# Substitutions in a minibinder for a DNA-binding ferritin-like protein

Target, a DNA-binding ferritin-like protein: MTENKASQERTPQERFQEEQEHKEHVHHTKINAAAISDHLLGNMHTLHVKLHQYHWYVNGANFFTLHEKFEELYNQNEEWFDKLAERLITSGHKPASTTAEFEKYSMLSEDAINKYAKAEDMVENIIEDFRRTRELTIRAIRLAQDEGDDALEDTLIAFKNDLDKNIWMLQAFIGKEALEDDDAFDEDED

Starting binder: GMSQEEIDDLMKETLFLLIANGSSDEAFDRFFEAVKDIKSSSSDPETRERAIAALQAMKAALQ

A model of the two together, with the target as the first chain:
């Protein structure tokens, strides 16, 4: 007989304010996997736009290859965008879900002038974006482990594996090894 | 103070430097806590200012 009357009787505005207050209550000295994941969703939203921009505007000798590759990448990105958001919701989180929230959380940059970039510069920019996203994903994996969220951890590991594969393939396109110029592995020399 | 665009650039540049320097998990944790404080709608102005200053200090130390 008893139902959750609180959620049925409250306005969407009240429910969103309660969500924000709950997030602030768990906000202490330590970040969690859900907070990092909002940044991942923000990045994926930026990548959706950038990969379409590059798909439309790339030119030169490698047009057909890159036109198709950028399309493959934005389709993969769309699948991960949906998978990650749904995994978070099934874990009881309330991920970002509007353009304003995605722009707020994104750690990636976009620029209209990049439509005129050289094809190789477009590829290098996507490699950098994937590497930044990969570092966020590594941190989210660790946090999901610490929180005991096996399913989120599994999803994030699968995403990291796809990022690693995509970085390797794009590096190969520009004639580089998978880890060449990866600043995360660039230990101090002497 | 800083415009929102300048704060966004600070966050993005600081993250790049953390990655480029192979920074510790603790440094990344401090970075994301500062970003959370900056972006929270309930953060008071003093908390936001301390978080911005923390990012500026991280960036300066890593350059």
């Amino acid at each position: 007989m008893t139902e959750n009357k609180a959620s049925q009787e409250r306005t969407p505005q009240e429910r969103f304010q309660e969500e924000q207050e709950h997030k602030e209550h768990v906000h202490h000295t330590k970040i969690n996997a859900a907070a990092i994941s909002d940044h991942l969703l923000g990045n994926m939203h930026t990548l959706h736009v950038k990969l379409h921009q590059y798909h439309w505007y790339v030119n030169g000798a490698n047009f057909f290859t890159l036109h198709e590759k950028f399309e493959e990448l934005y389709n993969q990105n769309e699948e991960w965008f949906d998978k990650l958001a749904e995994r978070l919701i099934t874990s009881g989180h309330k991920p970002a879900s509007t353009t304003a929230e995605f722009e707020k959380y994104s750690m990636l940059s976009e620029d209209a002038i990049n439509k005129y970039a050289k094809a190789e510069d477009m590829v290098e920019n996507i490699i950098e974006d994937f590497r930044r996203t990969r570092e966020l994903t590594i941190r989210a994996i660790r946090l999901a482990q610490d929180e005991g969220d096996d399913a989120l951890e599994d999803t994030l590991i699968a995403f990291k594996n796809d990022l690693d594969k995509n970085i390797w393939m794009l590096q190969a396109f520009i004639g580089k090894e998978a880890l060449e110029d990866d600043d995360a592995f660039d230990e101090d020399e002497d | 103070g800083m415009s929102q665009e300048e704060i966004d650039d600070l966050m993005k540049e600081t993250l790049f430097l953390l990655i480029a320097n192979g920074s510790s998990d603790e440094a990344f944790d401090r970075f994301f806590e500062a970003v959370k404080d900056i972006k929270s709608s309930s953060s008071d102005p003093e908390t936001r200012e301390r978080a911005i200053a923390a990012l500026q200090a991280m960036k300066a130390a890593l350059q």

All structures here are model-generated, and all effects on binding are predicted from them, not measured.

## Design 1: alanine 20 to serine, phenylalanine 28 to tryptophan

In the starting binder, our baseline, Ala20 grazes target Asp186 and Phe28 lies against target Arg139. What happens when both grow?

Prediction: The modelled interaction gets weaker. No reliable pose emerges, so neither the added hydroxyl nor the larger ring can be singled out.

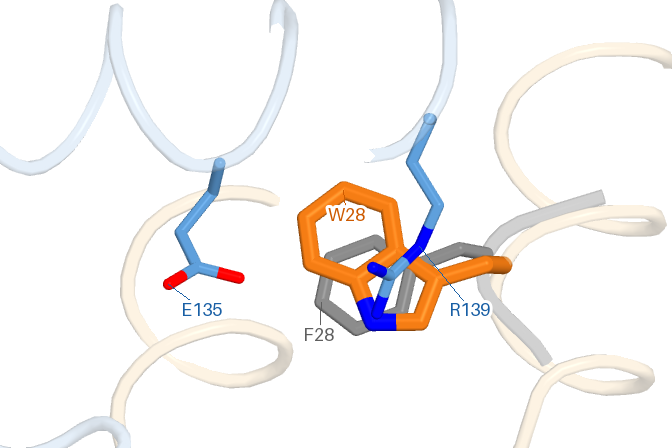
Phenylalanine 28 to tryptophan, overlaid on the baseline pose, with the old side chain gray, the new one orange, and target Glu135 and Arg139 blue. Each close-up shows one of several predicted models, with close polar atoms joined by dashes; the description keeps to bonds found in a majority of the models.

## Design 2: alanine 20 to glutamine

Binder Ala20, in the first helix, only just reaches target Asp186. How does a longer, polar side chain fare?

Prediction: This design is less likely to bind, by the model. Its contacts are uncertain, but glutamine may be too bulky here.

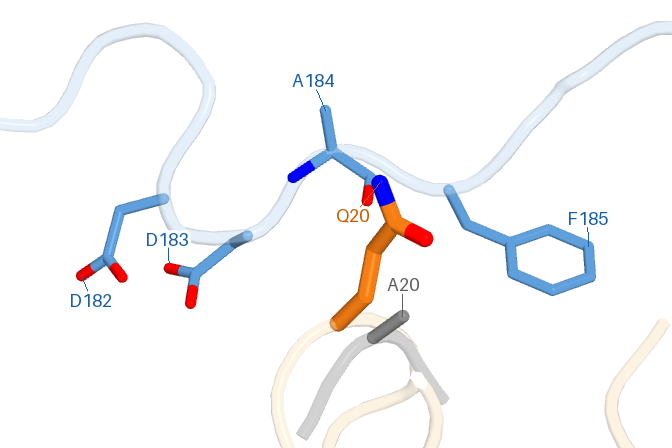
Alanine 20 to glutamine, with target Asp182, Asp183, Ala184 and Phe185.

## Design 3: phenylalanine 32 to isoleucine, valine 35 to threonine

On the binder's second helix, Phe32 nestles among target Ile31, Ile36, His39 and Leu136, while binder Val35 brushes that histidine. What follows from replacing both?

Prediction: The modelled interaction gets much weaker, with no dependable placement. Losing the ring from a largely hydrophobic patch is a plausible cause, though threonine's polarity may contribute.

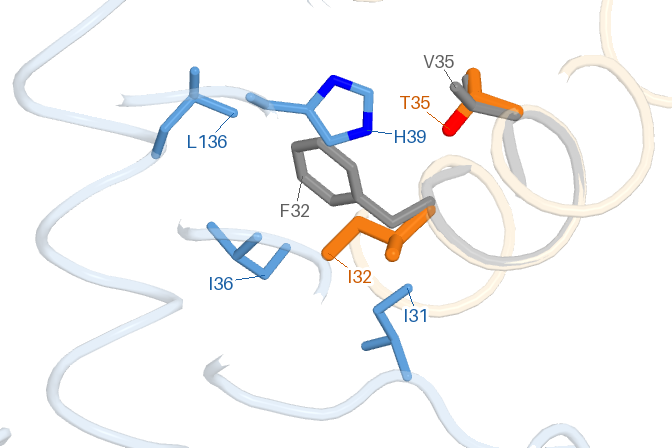
Phenylalanine 32 to isoleucine and valine 35 to threonine, overlaid on the baseline pose with target Ile31, Ile36, His39 and Leu136.

## Design 4: serine 23 to arginine, aspartate 37 to histidine

Binder Ser23, in a loop, skims target Arg139, and binder Asp37 hydrogen-bonds to target His27. What does a shift toward positive charge do?

Prediction: By the model, binding becomes less likely. The pose is unresolved, but repulsion between arginines or a lost hydrogen bond could be responsible.

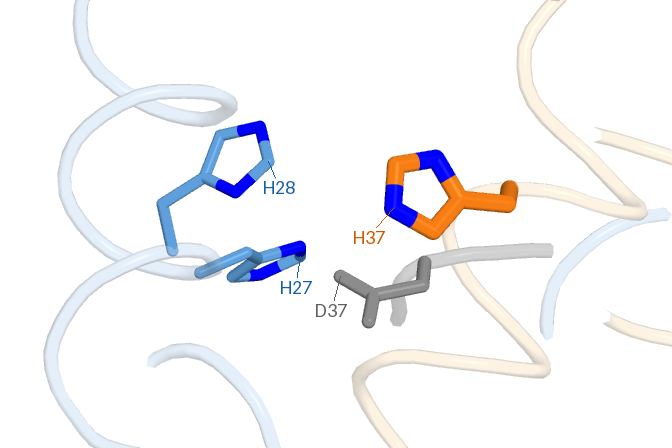
Aspartate 37 to histidine, with target His27 and His28.

## Design 5: aspartate 25 to histidine, phenylalanine 28 to leucine

Target Arg139 forms a salt bridge with binder Asp25 and rests against binder Phe28. What if both partners change?

Prediction: The modelled interaction weakens, and the new contacts are unclear. An acid and an aromatic face both suit arginine, so either loss could matter.

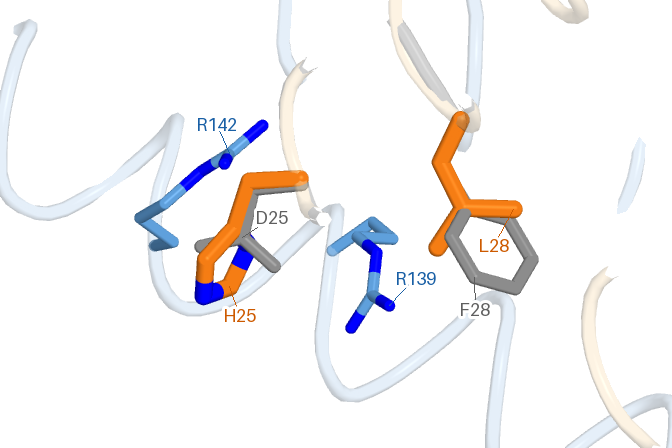
Aspartate 25 to histidine and phenylalanine 28 to leucine, overlaid on the baseline pose with target Arg139 and Arg142.

## Design 6: aspartate 25 to serine

What happens when only binder Asp25, the salt-bridge partner of target Arg139, is replaced?

Prediction: The model rates this design less likely to bind and cannot place it reliably. Serine is polar but neutral, suggesting that negative charge matters here.

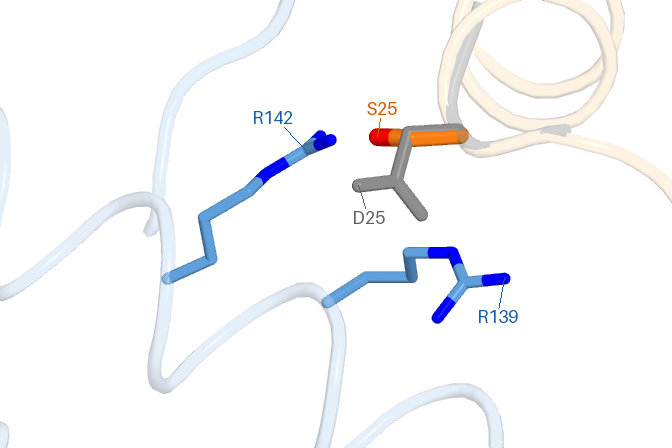
Aspartate 25 to serine, overlaid on the baseline pose with target Arg139 and Arg142.

## Design 7: isoleucine 19 to leucine, phenylalanine 32 to leucine

Binder Ile19 touches target Arg132 and Glu135, while binder Phe32 occupies the patch around target Ile36. How do two leucines compare?

Prediction: Binding is far less likely, by the model, and the pose is uncertain. As in design 3, an aliphatic side chain may replace the broad ring poorly, but neither design isolates position 32.

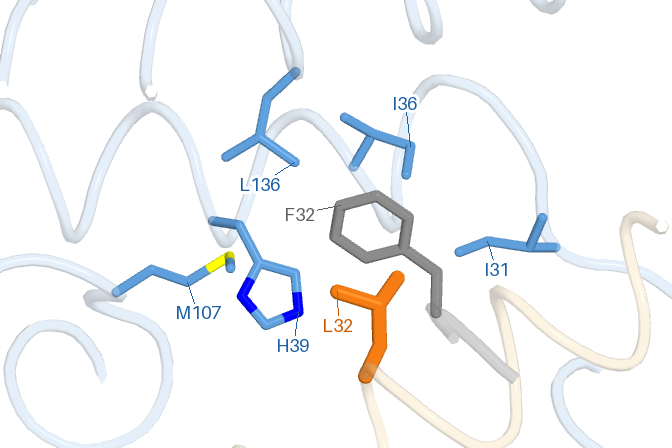
Phenylalanine 32 to leucine, with target Ile31, Ile36, His39, Met107 and Leu136.

## Design 8: leucine 15 to isoleucine, glutamate 33 to arginine

Binder Leu15 leans on target Met107, and binder Glu33 hydrogen-bonds to the backbone of target Ile31. What comes of reshaping one and reversing the other's charge?

Prediction: The result is a weaker modelled interaction without a settled pose. Isoleucine's lower helix preference could contribute, as could positive charge near target Lys30.

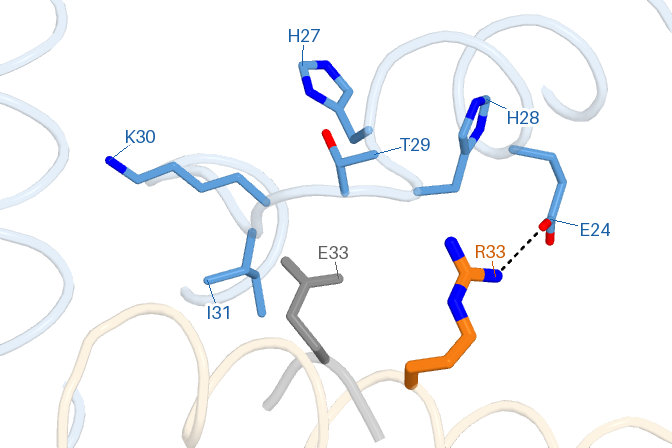
Glutamate 33 to arginine, with target residues including Thr29, Lys30 and Ile31.

## Design 9: alanine 20 to proline

Binder Ala20 has only marginal contact with target Asp186. How does proline behave there?

Prediction: The modelled interaction gets far weaker. No trustworthy pose is available, but proline lacks a backbone amide hydrogen and probably disturbs the first helix.

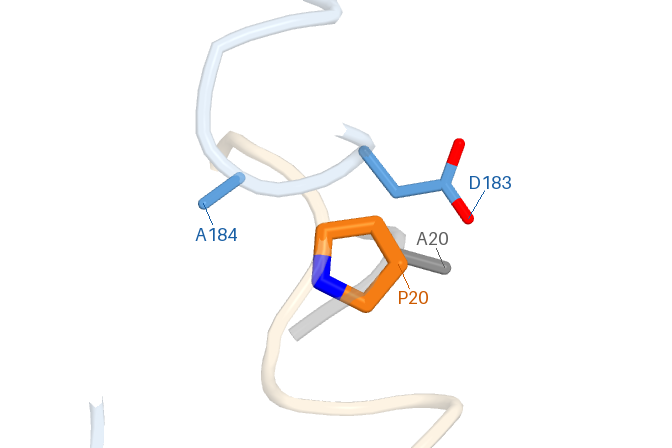
Alanine 20 to proline, overlaid on the baseline pose with target Asp183 and Ala184.

## Design 10: lysine 39 to threonine, serine 42 to arginine

Binder Lys39 touches target His39, Lys104 and Tyr105, hydrogen-bonding with Lys104. Binder Ser42, in a loop, hydrogen-bonds to target Glu24. What if the first shortens and the second lengthens?

Prediction: This design is much less likely to bind, by the model. Its contacts cannot be assigned, though threonine may lack reach or arginine may crowd the loop.

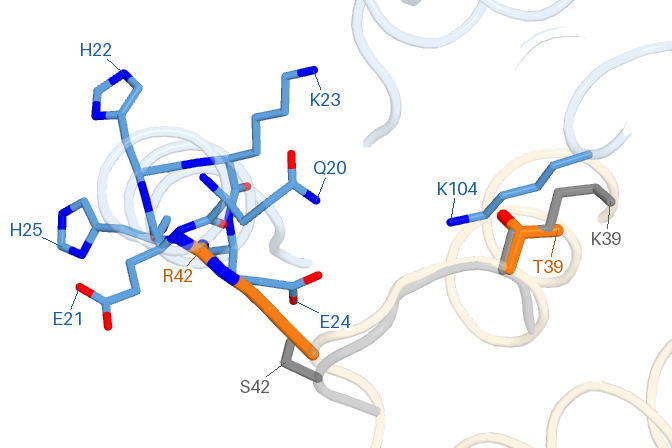
Lysine 39 to threonine and serine 42 to arginine, overlaid on the baseline pose with target residues including Glu24 and Lys104.

## Design 11: glutamate 33 to phenylalanine, serine 40 to alanine

Binder Glu33 and Ser40 hydrogen-bond to the target's Ile31 backbone and Glu24, respectively. What do nonpolar replacements do?

Prediction: The modelled interaction is about unchanged, and the starting binder remains the baseline. Phe33 lies along target Thr29, Lys30 and Ile31, Ala40 touches target Glu24, and binder Val35 reaches target Met107. Packing may offset the lost hydrogen bonds.

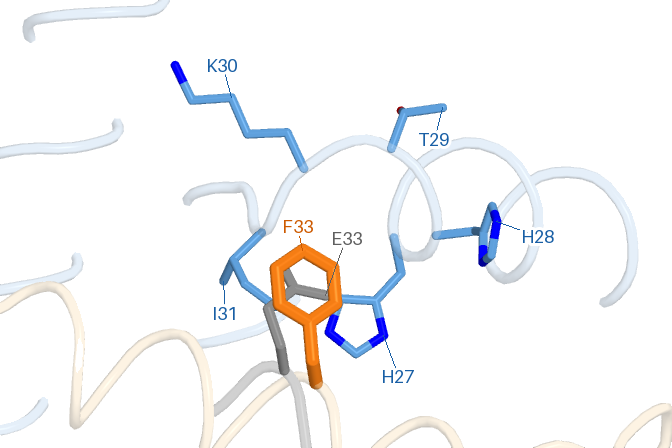
Glutamate 33 to phenylalanine, with target His27 through Ile31.

## Design 12: lysine 36 to tyrosine

Binder Lys36, on the second helix, rests against target His27. What does an aromatic ring do in its place?

Prediction: The modelled interaction gets much stronger, making this the baseline. Tyr36 contacts target Glu24, His27, His28, Lys104 and Tyr105, and probably helps by bridging two stretches of the target chain. The pose shifts: binder Lys12 trades packing against target Leu108 for a salt bridge with Glu128, and target Met107 meets binder Val35 instead of Leu15.

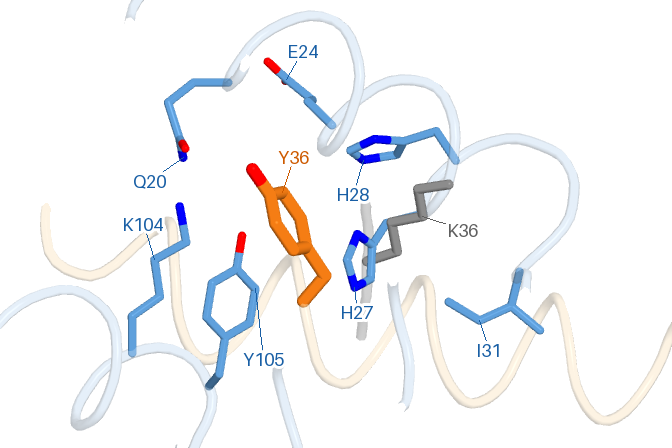
Lysine 36 to tyrosine, with target residues including Glu24, His27, His28, Lys104 and Tyr105.

## Design 13: lysine 12 to valine, phenylalanine 28 to serine

Binder Lys12 now pairs with target Glu128, close to the like charge of target Arg132. Binder Phe28 still meets target Arg139. What if both shrink?

Prediction: The model finds binding far less likely and gives no firm pose. Losing the salt bridge, the ring or both may outweigh any relief from repulsion.

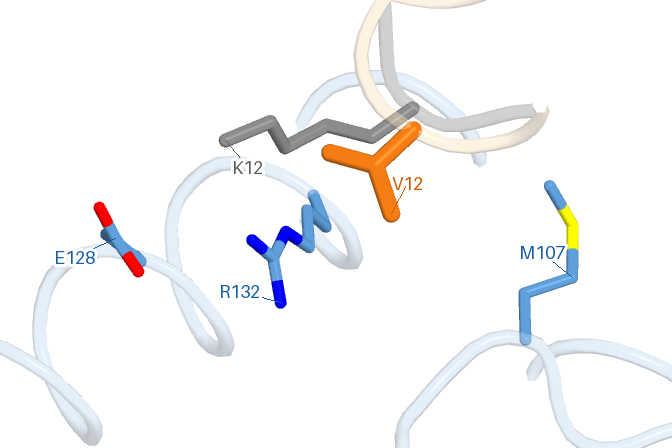
Lysine 12 to valine, with target Met107, Glu128 and Arg132.

## Design 14: lysine 39 to glutamine, serine 40 to asparagine

Binder Lys39 touches target Lys104 and hydrogen-bonds to the backbone of target Ser106. Binder Ser40 hardly reaches Lys104. How do two amides fare?

Prediction: This design is much more likely to bind, by the model, and becomes the baseline. Gln39 hydrogen-bonds to the backbone of target Lys104 and lies against Lys104 and Tyr105, while Asn40 hydrogen-bonds to both. The pose shifts, returning binder Lys12 to target Met107 and Leu108. Neutral amides plausibly suit the surroundings of a positive lysine, although their contributions cannot be separated.

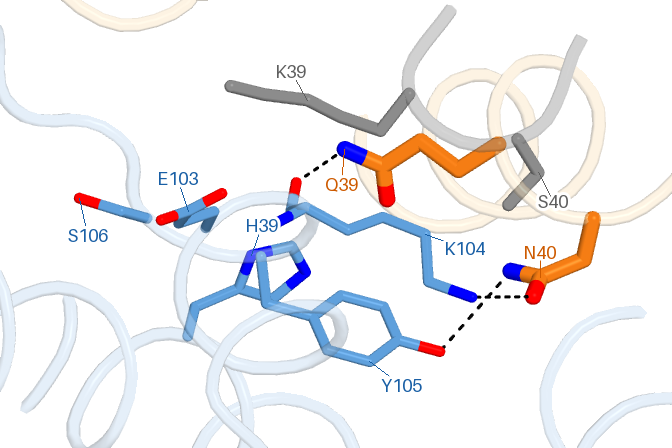
Lysine 39 to glutamine and serine 40 to asparagine, with target His39 and Glu103 through Ser106.

## Design 15: aspartate 29 to glutamate, glutamine 39 to arginine

Binder Asp29 touches target Ile31 and forms a salt bridge with target Arg139, while binder Gln39 engages target Lys104 and Tyr105. What do longer side chains bring?

Prediction: The modelled interaction weakens greatly. Glu29 holds no consistent target contact. Arg39 stays against Lys104 and Tyr105 but hydrogen-bonds through its own backbone instead. The lost salt bridge or the positive charge beside Lys104 could explain the decline.

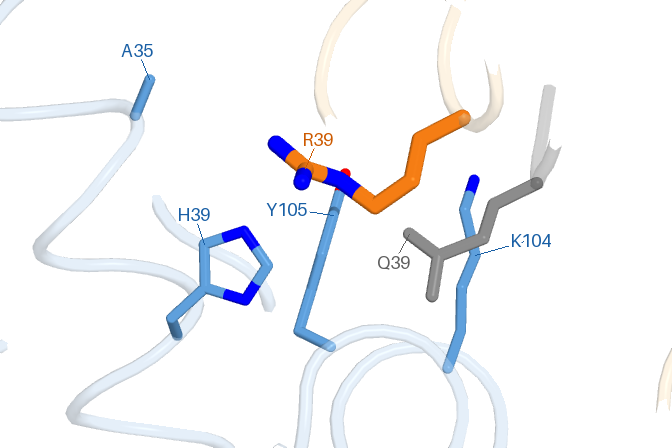
Glutamine 39 to arginine, with target Ala35, His39, Lys104 and Tyr105.

## Design 16: phenylalanine 16 to aspartate, aspartate 37 to glutamate

Binder Phe16 lies against target Arg132 and Asp183, and binder Asp37 hydrogen-bonds to target His28. What follows from adding one acid and lengthening another?

Prediction: The modelled interaction gets stronger, and both substitutions join the baseline. Asp16 forms a salt bridge with target Arg132, while Glu37 merely grazes target His27. The new charge pair is a likely contributor, but it is not tested alone, and binder Phe28 and Phe32 also regain contact with target Arg139 and Ile31, respectively.

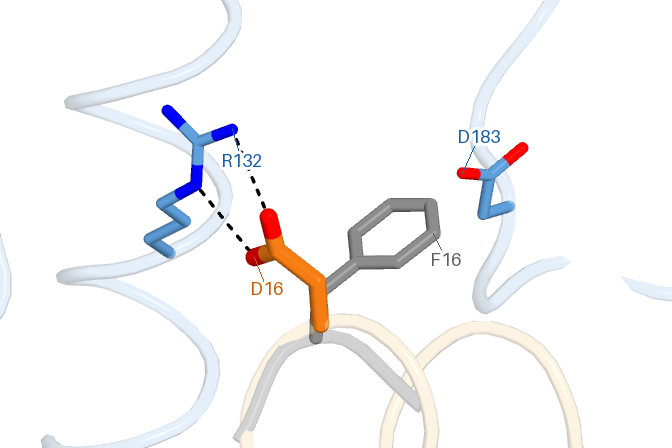
Phenylalanine 16 to aspartate, with target Arg132 and Asp183.

## Design 17: phenylalanine 32 to isoleucine, serine 43 to glutamine

Binder Phe32 sits among target Ile31, Ile36, His39 and Leu136, and binder Ser43, in a loop, hydrogen-bonds to target Glu24. How does this baseline respond to replacing them?

Prediction: By the model, binding becomes much less likely. Ile32 keeps most of those neighbours but exchanges target Leu136 for Met107, and Gln43 finds no lasting partner. Poorer filling of the patch, the missing hydrogen bond or both may be responsible.

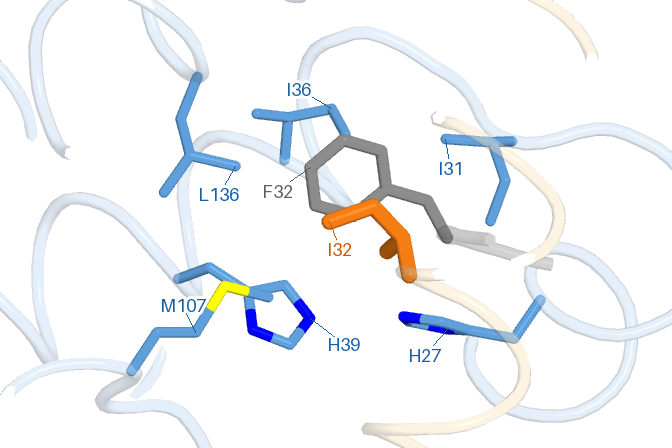
Phenylalanine 32 to isoleucine, with target residues including Ile31, Ile36, His39, Met107 and Leu136.

## What this target wants from a binder

Design 16 is the best overall, with a much stronger modelled interaction than the starting binder. It carries Asp16, Tyr36, Glu37, Gln39 and Asn40.

Final binder: GMSQEEIDDLMKETLDLLIANGSSDEAFDRFFEAVYEIQNSSSDPETRERAIAALQAMKAALQ

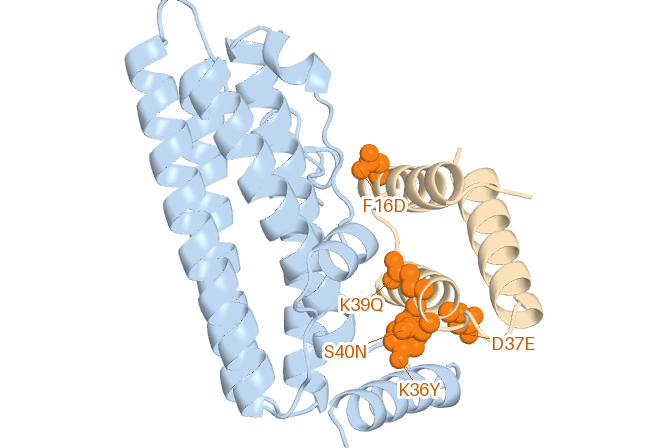
The final complex, with the target pale blue, the binder pale orange and the substituted side chains as orange spheres.

The predictions favor aromatic anchors on the binder's second helix. Tyr36 is the only gain traced to a single substitution, although its partners vary with the pose: in the final complex it touches target Lys23 and Ala35 and hydrogen-bonds to the Lys23 backbone. Binder Phe32 covers target Ile31, Ile36, His39 and Leu136, while hydrophobic binder residues Leu15, Phe31 and Val35 gather around target Met107.

Around this core, the predictions favor acids facing the target's arginines: binder Asp16 with Arg132, Asp25 with Arg139 and Arg142, and Asp29 with Arg142. They also favor neutral amides at binder positions 39 and 40, with Gln39 holding the backbone of target Lys104.

The model argues against glutamine or proline in place of binder Ala20, and against removing the charge of Asp25. Designs that lose Phe28 or Phe32, or put threonine or arginine at position 39, are also predicted to bind more weakly, though that evidence comes only from paired substitutions.